# Designing a minibinder for a Bacteroidota HTH cro/C1-type domain-containing protein

Target sequence: MSFGNKIRQARHDKNIKQQNLAKHLNITQGTLSKIENDNLCISADDLLKVAAYTKTPVLKLLPDNVQTELQNDYANIISTHDQKDQAFHKRIIELEDLVTDLKSRKQELQDKIKRRDLKIEELKMKYAQVNNY

Starting minibinder: SSNAANMSPEEVEEALEELEEELDEILDEFRREKRRAGGDEAERERVREEALVEINEAGIEFLEKYPGNPMATIGAFRLLIKAEILLEQ

All structures and binding outcomes here are computed, and none has been checked by experiment.

## Along the binder's third helix

Problem: What happens when F77H puts histidine in place of phenylalanine?

Solution: F77H is expected to hurt. Binder Phe77 nestles among the target's Ala44, Leu47, Leu48 and Val58, while the variant has no reliable modelled pose. A smaller, polar ring probably suits this greasy patch poorly.

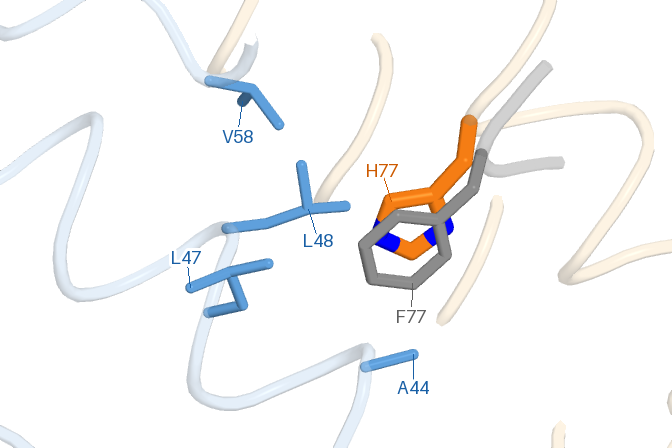
F77H beside target Ala44, Leu47, Leu48 and Val58, with the old side chain gray, the new one orange and the target's residues blue. Here and below, any dashes link polar atoms that lie close in one sampled model; some don't hold up in repeat predictions, and the text doesn't count them.

Problem: What does T73I do at the edge of that patch?

Solution: With T73I, predicted affinity falls. Binder Thr73 only grazes target Ala44, and isoleucine leaves the docking uncertain. So faint a contact does not explain the loss.

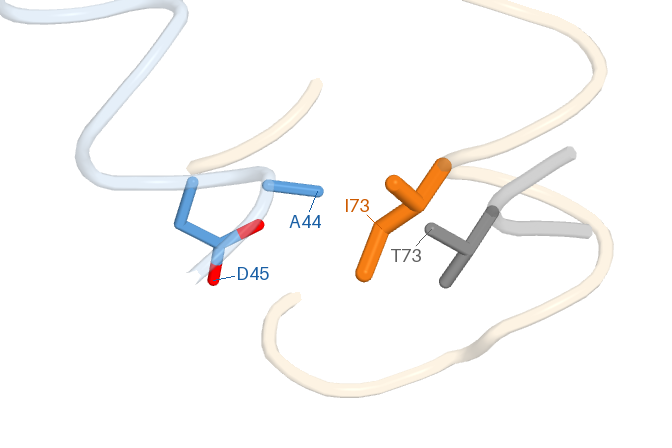
T73I near target Ala44 and Asp45.

Problem: How does a shorter side chain, L80V, fare?

Solution: L80V leaves predicted affinity about level. Binder Leu80 rests against target Leu48, whereas valine just brushes Leu48 and Val58. Close packing here seems dispensable, but Leu80 stays.

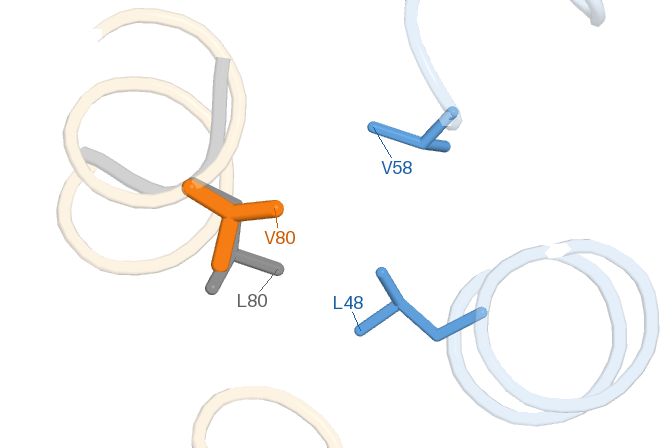
L80V near target Leu48 and Val58.

Problem: Does swapping isomers with I81L matter?

Solution: I81L is expected to hurt. Binder Ile81 meets target Leu59, Leu70 and Tyr74, but leucine yields no dependable pose. Both are equally large and hydrophobic, so the position of the branch may matter.

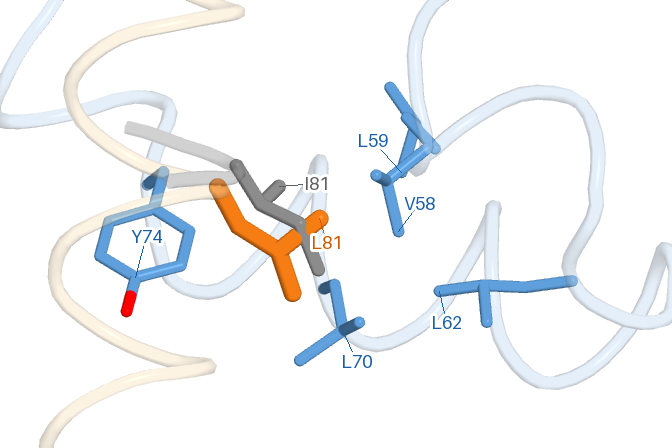
I81L among target Val58, Leu59, Leu62, Leu70 and Tyr74.

Problem: What about I81V+Q89I, which also changes the binder's last residue?

Solution: I81V+Q89I raises predicted affinity and becomes the current lead. Binder Val81, branched near the backbone like isoleucine, keeps all three target partners. Gln89 hardly reached target Ile78, while Ile89 lies against both Ile78 and His81. Elsewhere, binder Arg78 gains target Leu70, and binder Leu52 loses target Thr56. The added hydrophobic surface at the tail may help, but neither edit is tested alone.

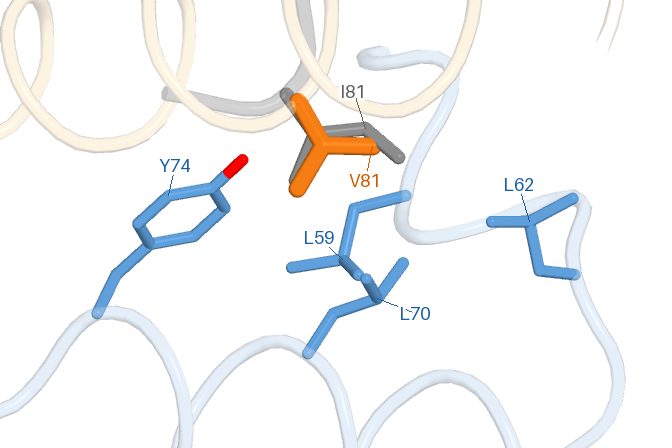
I81V among target Leu59, Leu62, Leu70 and Tyr74.

## The two ends of the second helix's contact face

Problem: What follows when L63R brings a positive charge near target Asp45?

Solution: Predicted affinity falls with L63R. Binder Leu63 covers target Ala44, Asp45 and Leu48. Arginine forms a salt bridge with Asp45 but gives up the other two. Binder Arg78 also loses target Leu70, and binder Leu80 loses target Leu48. The charge pair apparently cannot repay the lost packing.

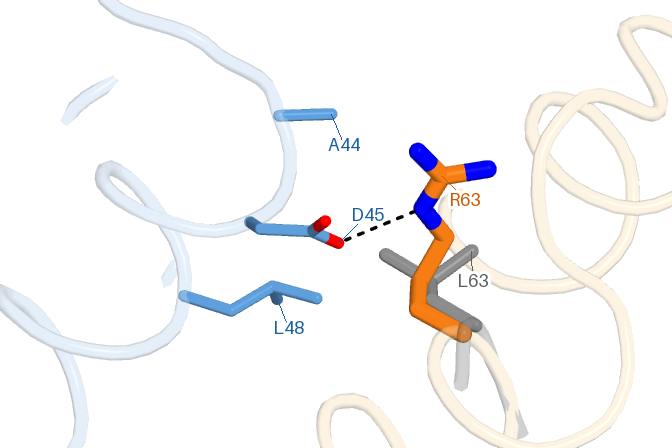
L63R beside target Ala44, Asp45 and Leu48.

Problem: And when L52E places a negative charge near target Lys55?

Solution: L52E is expected to hurt. Binder Leu52 leans on target Pro57, while glutamate merely skims Pro57 and Lys55, with no salt bridge. Binder Asn56 also loses target Ala51. A proline ring probably favors a nonpolar neighbor.

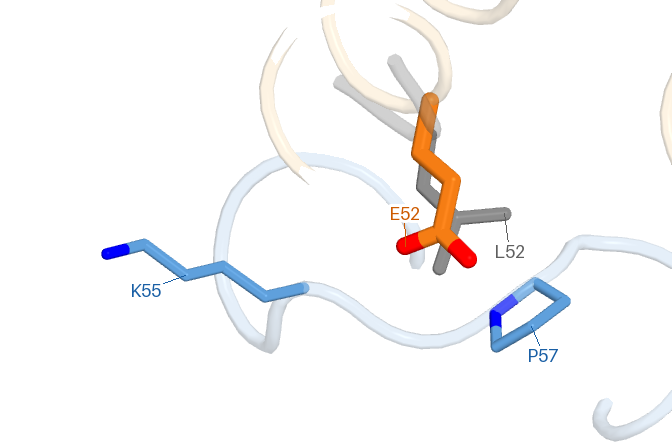
L52E beside target Lys55 and Pro57.

## Charge and shape across both helices

Problem: What does reversing a charge with R78E do?

Solution: R78E sends predicted affinity sharply down. Binder Arg78 touches target Leu70, forms a salt bridge with Asp73 and hydrogen-bonds to Tyr74 through the backbone. Glutamate retains only a glancing touch with Tyr74 and is probably repelled by Asp73. Binder Leu63 and Val81 lose target Ala44 and Leu59 respectively, and new contacts around target Ala51, Lys55 and Thr56 do not compensate.

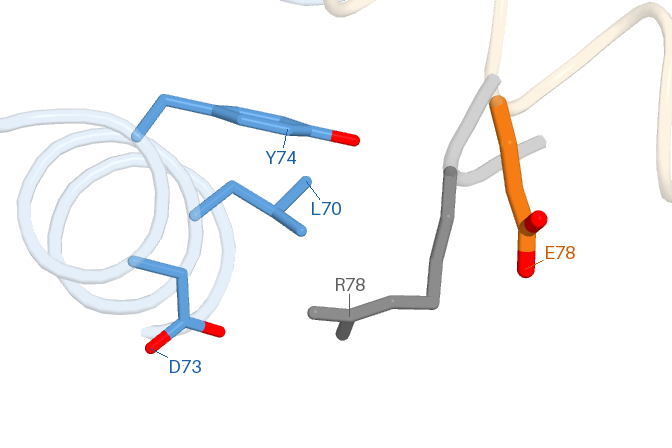
R78E near target Leu70, Asp73 and Tyr74.

Problem: How does I60R fare midway along the second helix?

Solution: I60R is expected to hurt badly. Binder Ile60 sits against target Leu48 and Lys49, and the variant cannot be placed with confidence. Arginine likely spoils a hydrophobic contact while bringing like charges together.

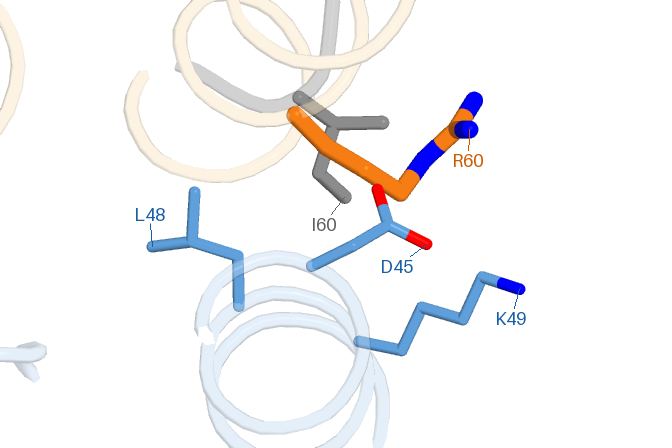
I60R near target Asp45, Leu48 and Lys49.

Problem: What comes of editing both helices with L63I+E84M?

Solution: Predicted affinity falls steeply with L63I+E84M, and no trustworthy pose emerges. Binder Glu84 touches target Pro57 and Val58 and hydrogen-bonds to the backbone of Val58 and Leu59, a role methionine is poorly equipped for. Isoleucine may also fit Leu63's spot by target Ala44, Asp45 and Leu48 differently, so either edit could be responsible.

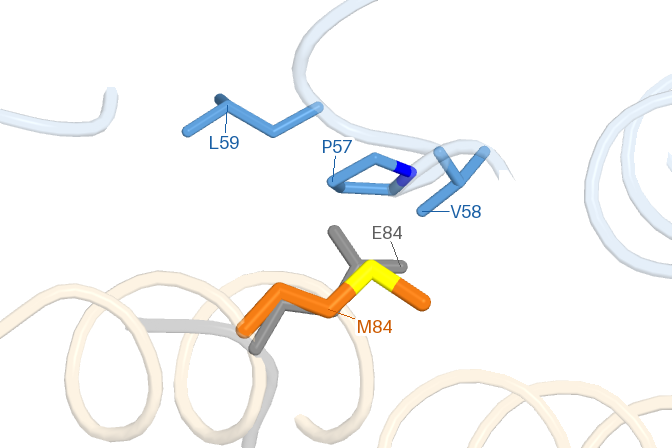
E84M beside target Pro57, Val58 and Leu59.

## Around the target's Lys55 loop

Problem: What is the effect of E49D+N56K?

Solution: E49D+N56K is expected to hurt a great deal, and its binding geometry is unresolved. In the current lead, binder Glu49 touches target Lys55, and binder Asn56 meets target Ala51 and Ala52. Aspartate may fall short, or lysine may be too long and charged for the alanines. The trial cannot separate these possibilities.

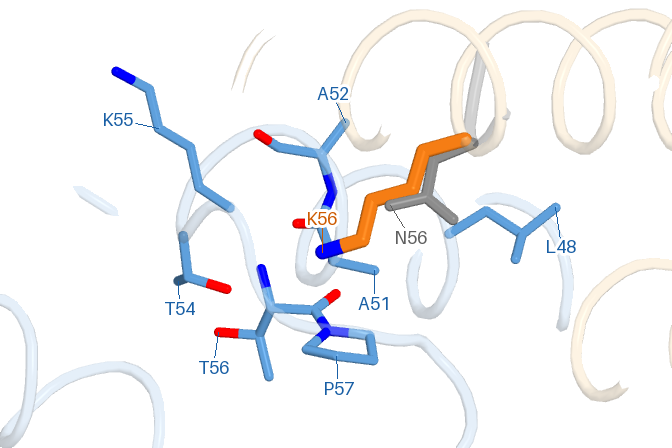
N56K laid onto the earlier design's pose, near target Leu48, Ala51, Ala52 and Thr54 through Pro57.

Problem: What does adding a hydroxyl with A51S change?

Solution: Predicted affinity rises with A51S, which joins the current lead. Neither alanine nor serine at binder position 51 makes steady target contact. However, binder Leu52 regains target Thr56, and binder Asn56 hydrogen-bonds to that residue's backbone. The effect looks indirect, and the contacts do not reveal its cause.

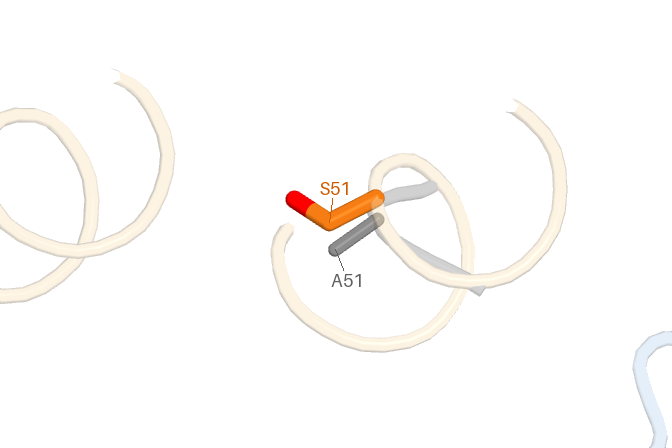
A51S, with no target residue close enough to be drawn.

## Back on the third helix

Problem: How does the isomer swap I85L turn out?

Solution: I85L is expected to make little difference. Leucine keeps binder Ile85's contacts with target Tyr74 and Ile78 and adds Leu59. Binder Leu86 reaches target His81, but binder Glu84 loses its hydrogen bond to target Leu59. Gains and losses may cancel, and Ile85 stays.

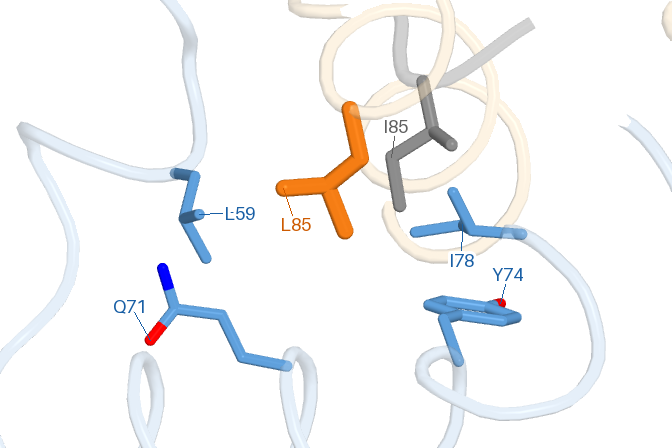
I85L among target Leu59, Gln71, Tyr74 and Ile78.

Problem: What if R78I+E84F makes two charged positions hydrophobic?

Solution: With R78I+E84F, predicted affinity plunges and the pose becomes unreliable. Isoleucine cannot reproduce binder Arg78's salt bridge with target Asp73, nor phenylalanine Glu84's hydrogen bonds to the backbone of target Val58 and Leu59. Losing polar anchors fits the earlier trials at both positions, though each edit's share is unknown.

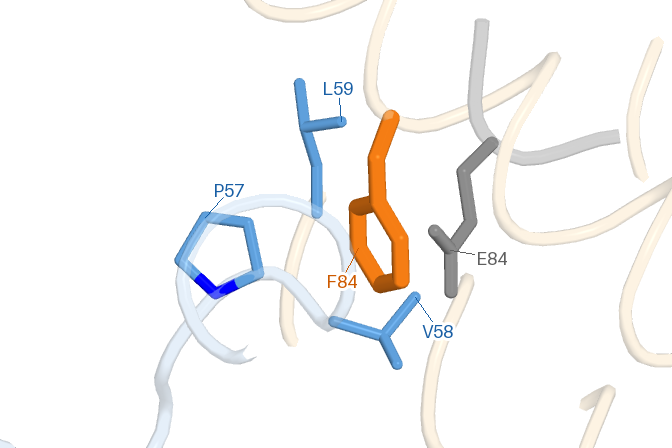
E84F beside target Pro57, Val58 and Leu59.

Problem: What does an aromatic ring do in L80F?

Solution: L80F is expected to hurt severely. Binder Leu80 contacts target Leu48, while phenylalanine gives no convincing complex. Since valine was tolerated, the likely trouble is too much bulk.

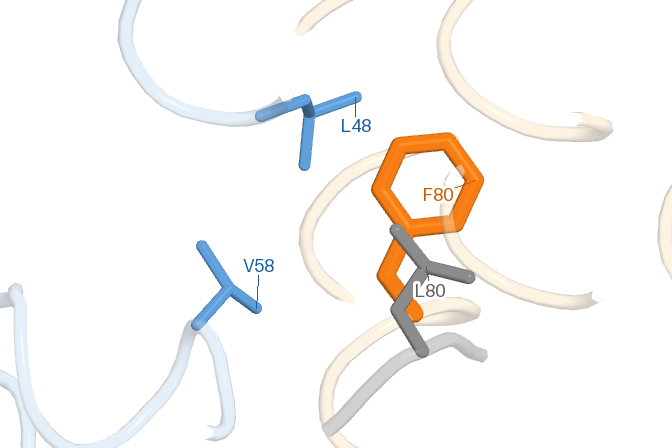
L80F near target Leu48 and Val58.

## Facing the target's Ala51 and Ala52

Problem: What happens when N56P puts proline in the second helix?

Solution: N56P brings a large rise in predicted affinity and is carried forward. Binder Pro56 keeps asparagine's contacts with target Ala51 and Ala52 and adds Leu48, while binder Glu49 recovers a salt bridge with target Lys55. Target Thr56 loses both its hydrogen bond from position 56 and its contact with binder Leu52. Proline usually disrupts helices, but its compact, nonpolar ring seems to suit this surface.

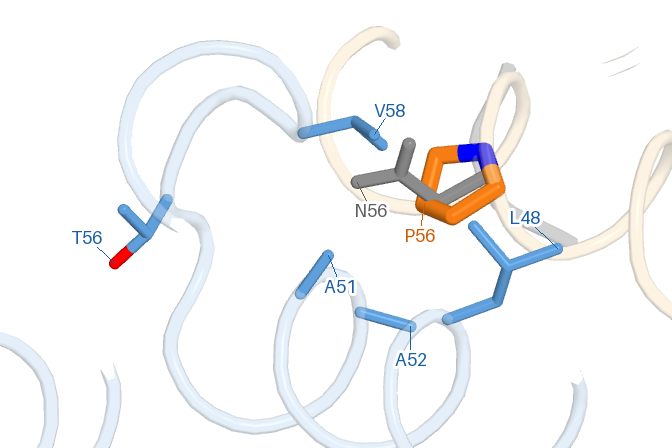
N56P near target Leu48, Ala51, Ala52, Thr56 and Val58.

## What this target wants

The best design carries A51S+N56P+I81V+Q89I. Its modelled interface is confident, and its predicted affinity is far above that of the starting design.

Final sequence: SSNAANMSPEEVEEALEELEEELDEILDEFRREKRRAGGDEAERERVREESLVEIPEAGIEFLEKYPGNPMATIGAFRLLVKAEILLEI

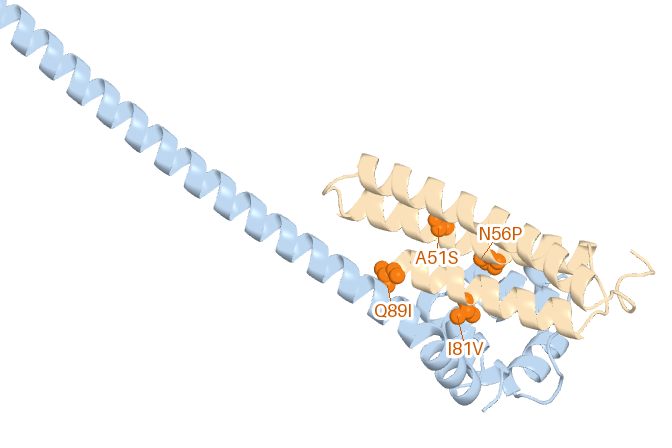
The final complex, with the target pale blue, the binder pale orange and the side chains that differ from the start as orange spheres.

The predictions favor a well-fitted hydrophobic center. Binder Pro56, Ile60, Leu63, Phe77 and Leu80 surround target Leu48, with Leu52 against target Pro57 nearby. Farther along, they favor isoleucine or valine at binder position 81, facing target Leu59 and Leu70, and accept isoleucine or leucine at 85, facing target Tyr74 and Ile78. Binder Ile89 is favored together with Val81, and Ser51 appears to help indirectly.

The favored polar anchors are binder Arg78, paired with target Asp73, and binder Glu84, bonded to the backbone of target Val58 and Leu59, although Glu84 is only ever changed alongside another residue. Binder Glu49 adds a salt bridge with target Lys55.

On the binder, the predictions argue against replacing those anchors, and against the charges tried at 52, 60 and 63, isoleucine at 73, histidine at 77, phenylalanine at 80 and leucine at 81.